Scientist: The target is Nodulation protein from Ensifer, possibly just one domain of it.

Target sequence: METQSRGGLKNDGLQAALRRFPDKPLRIRQLMLGSESFRGLCEDLALAERALATIDTFEADVREERRREFEELIVSLADELNQFLT

Starting minibinder: MSEKIEEILDDLKVEIILLERRIHRKNFSSPRKLKSKLKEIIDVLKNSGDKEKVIEIYKEFKKILKKFVDEDDSLVKDIIKSLEKLVDIVEKQ

A model of the two together, with the target as the first chain:
Amino acid sequence: METQSRGGLKNDGLQAALRRFPDKPLRIRQLMLGSESFRGLCEDLALAERALATIDTFEADVREERRREFEELIVSLADELNQFLT
Amino acid sequence: MSEKIEEILDDLKVEIILLERRIHRKNFSSPRKLKSKLKEIIDVLKNSGDKEKVIEIYKEFKKILKKFVDEDDSLVKDIIKSLEKLVDIVEKQ
């Protein structure tokens, strides 16, 4: 198992994209170099995934609402990324 | 210090992304202005660390948020709470 957490960097957008689309690593790296839009989506995806992974840090009374919102956000971002990759 | 600030900034970024997507179809510009103000705070922290400038931008951020969004909204409350944590840390530096 390779190290998945890069920790202290501002975002792990490349790793988030590679996890979601492991069959297209070269195309992902090309887009990371050539497209600010793709980089931004990957960064947002990494932020959303991190928020969901740390959902317990949200107040208990909104936690389930936030979980649902982050899950929907992740699906939407993954769909947008898929459009770049097809 | 820097790690804690980065965690708070990440929370603010994702909360603003949620707000933007929640109201995108109502032609509100509030999330874009908030995103811009957060970038200003990040730039000040990276370049000068000027506490008074961060507080000034924070006050503008709150005005934008109060003007365009219901303060009783739980997401708005979370954004305000995250921003207050950031300012508290910056003031203690």

Colleague: Every structure and binding outcome here comes from computation, not measurement.

Scientist: The first variant has I17V, L18K and K81S. The binder's Ile17 lies against target Asp44 and Leu73, its Leu18 against Glu69, Phe70 and Leu73, and its Lys81 pairs with Glu59. Is affinity likely to rise or fall?

Colleague: Likely to fall sharply, and no reliable pose emerges. Putting a charge against the target's hydrophobic Phe70 and Leu73 may be costly.

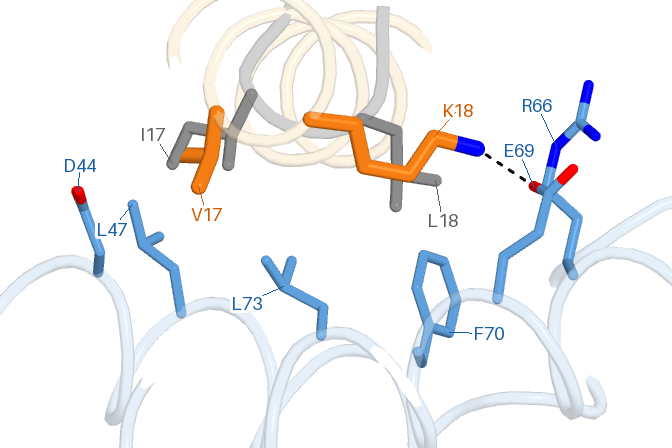
L18K and I17V near target Asp44, Phe70 and Leu73, with old side chains gray, new ones orange and target residues blue. In every panel, a dashed line is a polar contact in that particular model; the text follows the consensus of the predictions, so the two can differ.

Scientist: Take L18K with K46M and D78N. Binder Lys46 has no regular partner, while Asp78 forms a salt bridge to target Arg66. Helpful, harmful or neutral?

Colleague: Very harmful, by prediction, again without a dependable pose. Suspicion falls on the shared lysine, though it never appears alone.

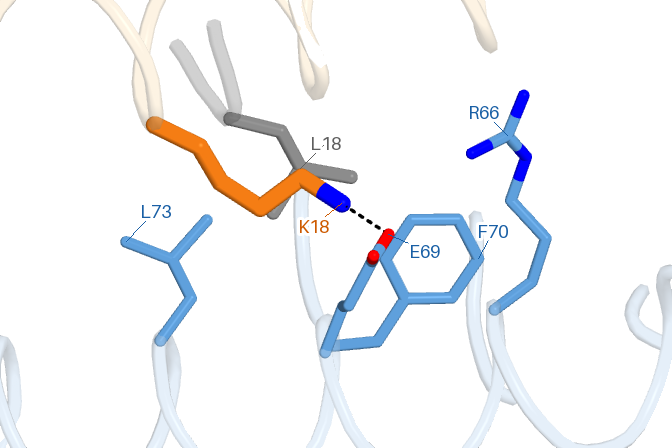
L18K beside target Glu69, Phe70 and Leu73.

Scientist: What about R21G, S74W and D78Y? Binder Arg21 reaches target Leu73, Ser76 and Glu80, while Ser74 and Asp78 both bond to the target's Arg66. The consequence?

Colleague: None, as modelled, so the starting design remains the current lead. The binder shifts: Gly21 only grazes target Leu73, Trp74 leans on Arg66, and Tyr78 finds no partner. New salt bridges, from binder Glu15 to Arg66 and binder Arg25 to Glu72, may compensate.

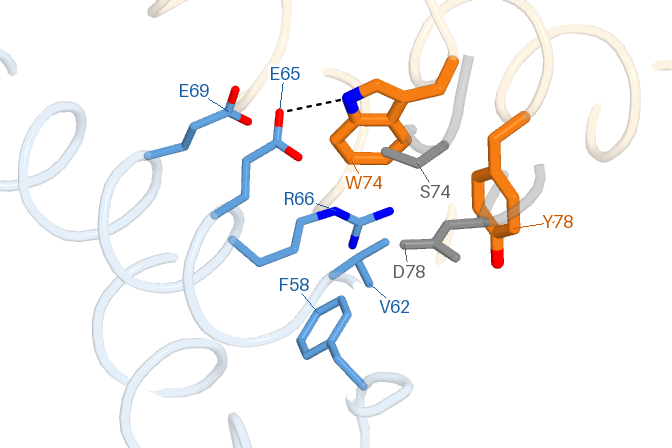
S74W and D78Y around target Glu65, Arg66 and Glu69.

Scientist: Is E15V, L18M and L75W an upgrade? Binder Glu15 brushes target Phe58, Leu18 covers the Phe70 patch, and Leu75 rests on Arg66.

Colleague: No, a major predicted downgrade. Bulky tryptophan might crowd the interface, but without a trustworthy pose, contacts can't explain it.

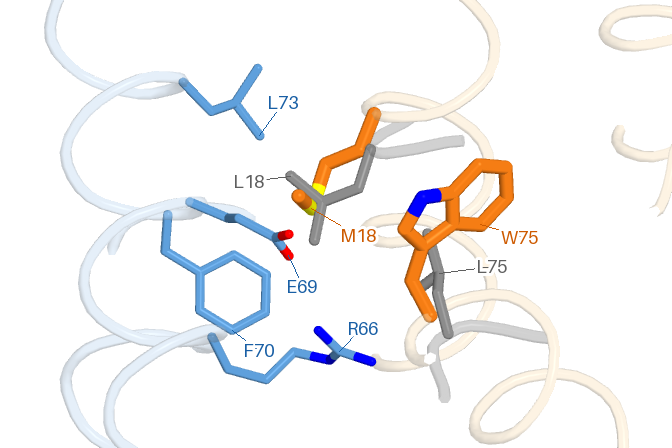
L18M and L75W near target Arg66, Glu69 and Phe70.

Scientist: Which way do D11Q, L38M and D78S push binding? Of these binder residues, only Asp78 has a steady partner, target Arg66.

Colleague: Upward, in the prediction, making this the current lead. Binder Gln11 hydrogen-bonds to target Thr57 and lies against Phe58, probably helped by its longer, neutral side chain. Met38 stays out of contact and Ser78 skims Arg66, which now pairs with binder Glu15.

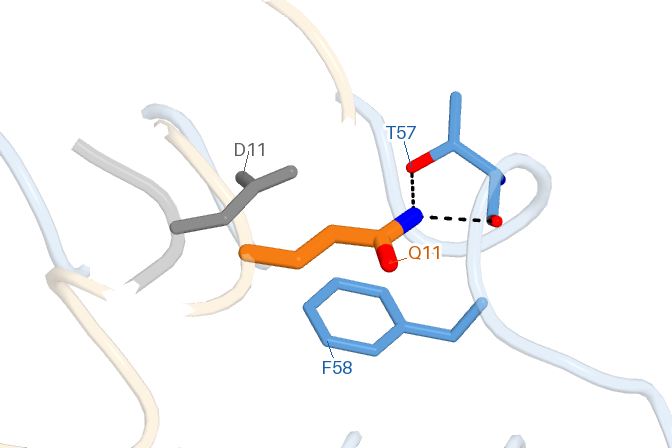
D11Q beside target Thr57 and Phe58.

Scientist: On that background, do I17M, L18T and R22F gain or lose affinity? Binder Ile17 touches target Asp44, Leu47 and Leu73, Leu18 still covers the Phe70 patch, and Arg22 pairs with Glu69.

Colleague: They likely lose it. Binder Met17 misses target Leu47, Thr18 keeps only Glu69, and Phe22 has no partner. Gln11 also lets go of Thr57. Reduced hydrophobic cover and lost polar bonds could both contribute.

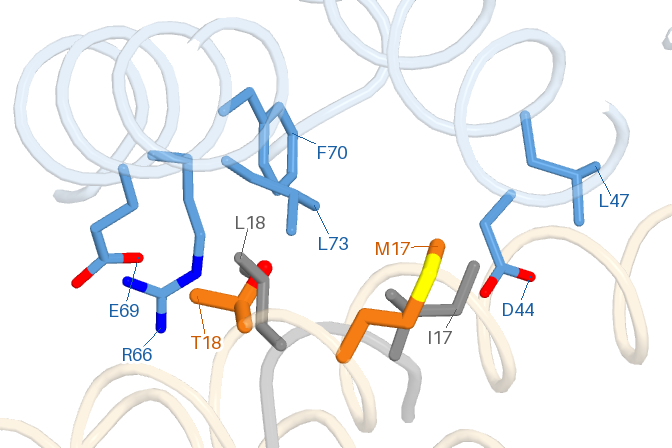
I17M and L18T facing target Leu47, Glu69, Phe70 and Leu73.

Scientist: How would you rate L18V with L75K? Binder Leu18 meets target Glu69, Phe70 and Leu73, and Leu75 meets Arg66.

Colleague: The pair is predicted to help, and becomes the current lead. Binder Val18 retains target Phe70. Lys75 forms a salt bridge with Glu69 despite the like charge of nearby Arg66, which now hydrogen-bonds to binder Ser78. Valine resembles threonine in shape, so staying nonpolar may matter more than size.

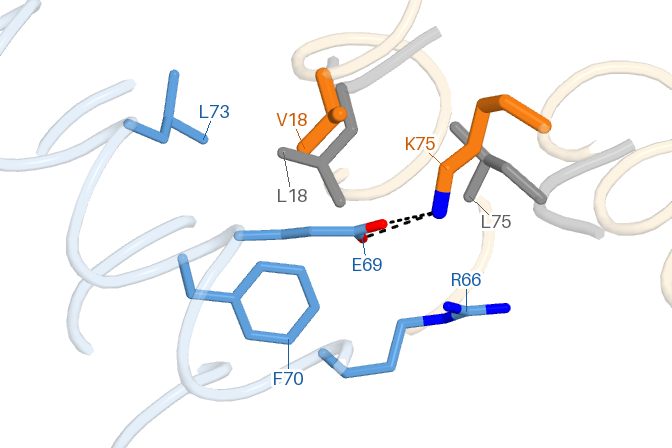
L18V and L75K near target Arg66, Glu69 and Phe70.

Scientist: Next come Q11M, K13R and K35R. Binder Gln11 holds target Thr57 and Phe58, Lys13 grazes Leu47, and Lys35 pairs with Asp44. Their effect, briefly?

Colleague: Essentially none is expected, and the current lead stays. Binder Met11 trades hydrogen bonds for contact with target Phe58, Arg66 and Phe70, perhaps an even exchange. Arg13 reaches Leu47 but approaches the positive Arg50, and Arg35 preserves the salt bridge.

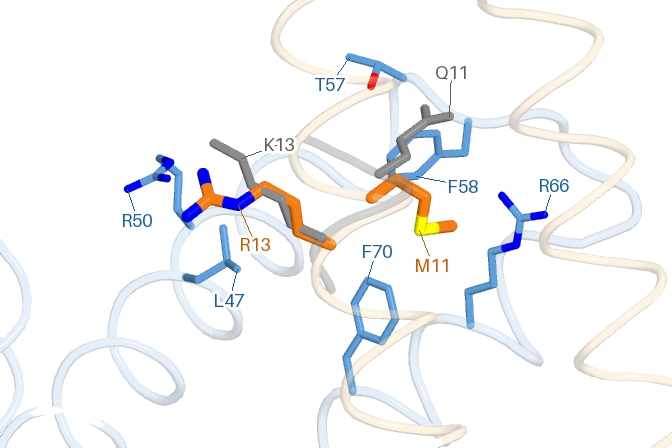
Q11M and K13R near target Leu47, Arg50, Phe58 and Phe70.

Scientist: Would E7D, V18L and D43N be an upgrade? Binder Glu7 rests on target Thr57, Val18 on Phe70, and Asp43 has no lasting contact.

Colleague: No, a steep computed downgrade. The binder's shorter Asp7 hardly reaches target Thr57, Asn43 remains free, and Arg22 loses its bridge to Glu69. Yet Leu18 regains Glu69 and Leu73, so the contacts don't account for so large a drop.

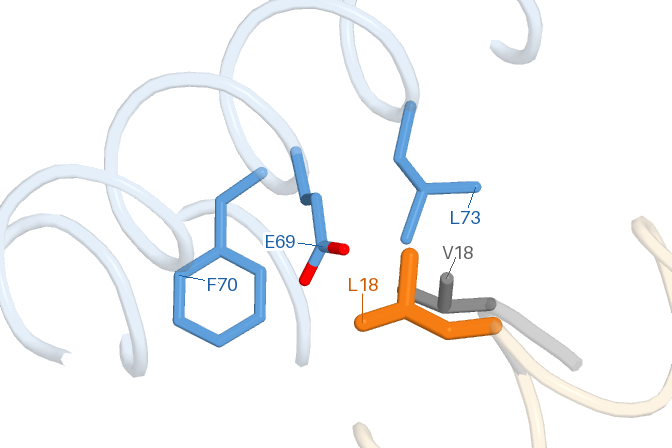
V18L against target Glu69, Phe70 and Leu73.

Scientist: Where do E15N, R22Q and K35L send binding? Those binder residues form salt bridges with target Arg66, Glu69 and Asp44, respectively.

Colleague: Far downward, as modelled. Binder Asn15 merely brushes the target, Gln22 keeps a hydrogen bond to Glu69, and Leu35 loses contact. Giving up these charge pairs together, with little in return, is the likely cost.

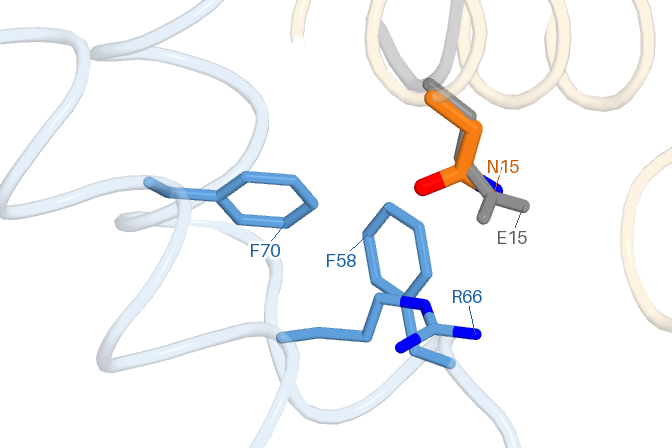
E15N near target Phe58, Arg66 and Phe70.

Scientist: Should affinity rise or fall with E6A, E15K and K85A? Binder Glu6 has no steady partner, Glu15 pairs with target Arg66, and Lys85 with Glu59.

Colleague: It likely falls. Neither alanine engages the target, binder Lys15 only skims Phe58 and Arg66, and Arg22 loses its bridge too. Lysine seems a poor neighbour for the target's positive Arg66.

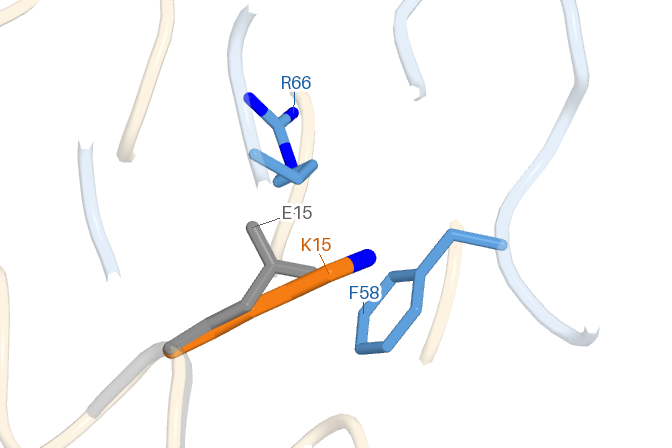
E15K beside target Phe58 and Arg66.

Scientist: Do Q11V, E15N and S78D help or hurt? Binder Gln11 engages target Thr57 and Phe58, while Glu15 and Ser78 both bond to Arg66.

Colleague: They are predicted to hurt. Binder Val11 keeps only target Phe58, and Asn15 again makes just glancing contact. Asp78 forms a salt bridge with Arg66, apparently too little to compensate.

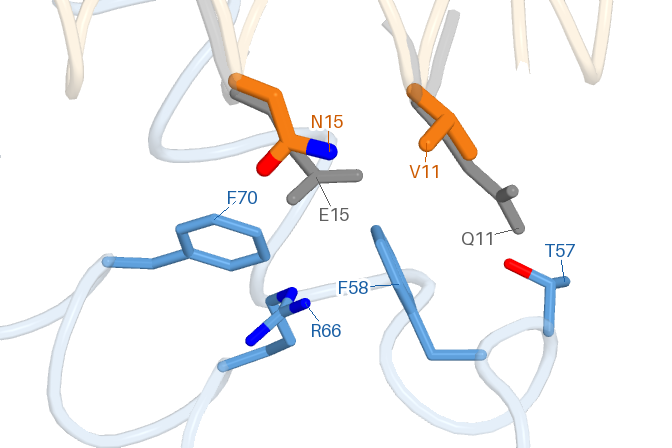
Q11V and E15N around target Thr57, Phe58, Arg66 and Phe70.

Scientist: A verdict on Q11L with I17D? Binder Gln11 has those same partners, and Ile17 touches target Asp44, Leu47 and Leu73.

Colleague: Decline, by prediction. Binder Leu11 keeps target Phe58 but loses Thr57. Asp17 still touches Leu73, but its negative charge sits near Asp44, which probably repels it.

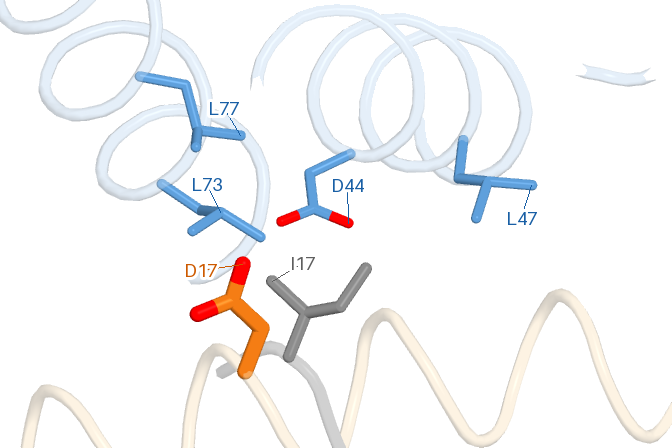
I17D near target Asp44, Leu47 and Leu73.

Scientist: Are K13R, R21S and K46H an upgrade? Binder Lys13 grazes target Leu47, Arg21 engages Ser76, Leu77 and Glu80, and Lys46 lacks a steady partner.

Colleague: No, an expected downgrade. Binder Arg13 gains target Leu47 and His46 stays free, but short Ser21 loses the Glu80 bridge. That may be the cost, although the earlier glycine variant, with a shifted pose and other new bridges, holds level.

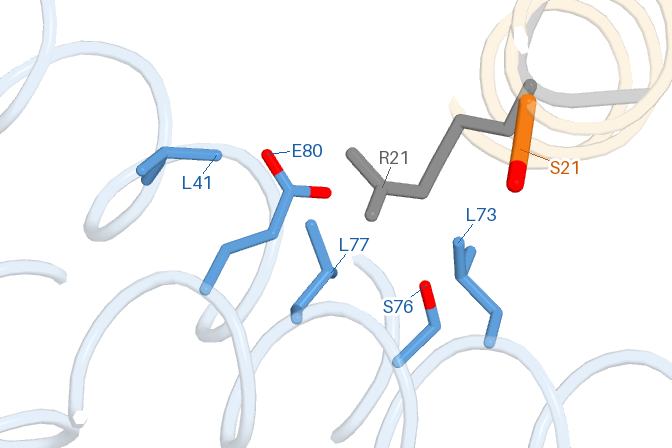
R21S facing target Leu73, Ser76, Leu77 and Glu80.

Scientist: In which direction do K13A, E15L and I79L move binding? Binder Lys13 brushes target Leu47, Glu15 pairs with Arg66, and Ile79 makes no regular contact.

Colleague: Upward, as computed, giving a new current lead. The pose shifts, with binder Ala13 against target Leu47, Leu15 against Phe58 and Phe70, and Leu79 against Arg66. Added hydrophobic contact plausibly outweighs the lost salt bridge, whereas asparagine and lysine at position 15 offer little in its place.

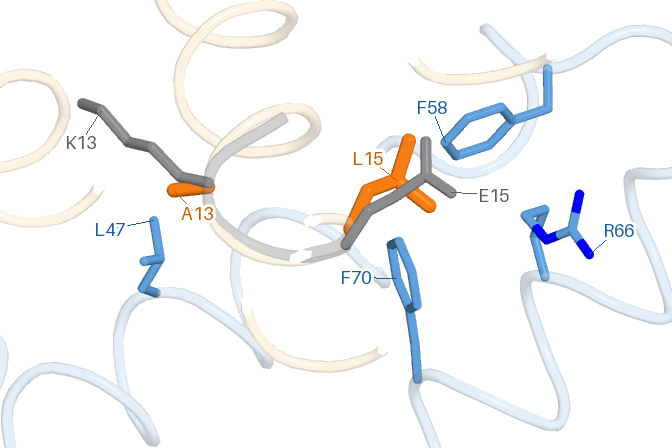
E15L and K13A near target Leu47, Phe58 and Phe70.

Scientist: From there, are E7K, A13D and S82N likely to gain or lose affinity? Binder Glu7 lies on target Thr54, Ala13 on Leu47, and Ser82 touches Phe58 and hydrogen-bonds to Arg66.

Colleague: Likely to lose a great deal, with no credible pose. Aspartate against the target's Leu47 could be unfavorable, but no single swap can be blamed.

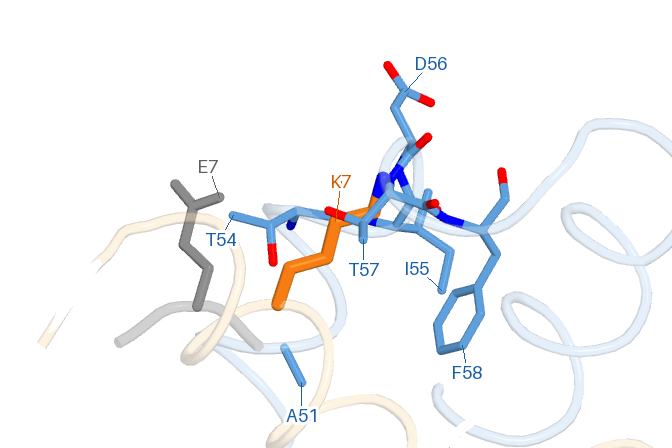
E7K laid onto the earlier design's pose, near target Thr54, Thr57 and Phe58.

Scientist: Which design is best overall?

Colleague: The one carrying D11Q, K13A, E15L, L18V, L38M, L75K, D78S and I79L. It is predicted to bind far better than the start, with a confidently modelled interface.

Final sequence: MSEKIEEILDQLAVLIIVLERRIHRKNFSSPRKLKSKMKEIIDVLKNSGDKEKVIEIYKEFKKILKKFVDEDDSKVKSLIKSLEKLVDIVEKQ

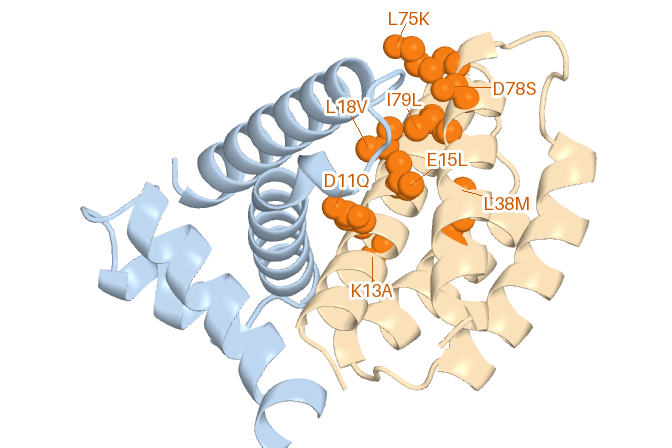
The final complex, with the target pale blue, the binder pale orange and side chains that differ from the start as orange spheres.

Scientist: So what does this target want?

Colleague: The predictions favor a nonpolar face on the binder's first helix: Ala13, Val14, Leu15, Ile17 and Val18, covering target Leu47, Ala51, Phe58, Phe70 and Leu73. Binder position 11 suits a long, neutral side chain, with glutamine finally hydrogen-bonding to target Thr54. On the binder's fourth helix, Ser78 and Ser82 hydrogen-bond to target Arg66, Leu79 rests against it, and Leu86 meets Phe58.

Around that core, they favor complementary charges: binder Asp10 with target Arg50, Arg21 with Glu80, Lys46 with Glu43 and Asp44, Lys75 with Glu65 and Glu69, and Lys85 with Glu59.

They disfavor aspartate at binder positions 13 and 17, lysine or threonine at 18, asparagine or lysine at 15, and dropping salt bridges without replacement contacts. Since the swaps always come in groups, each preference remains an inference.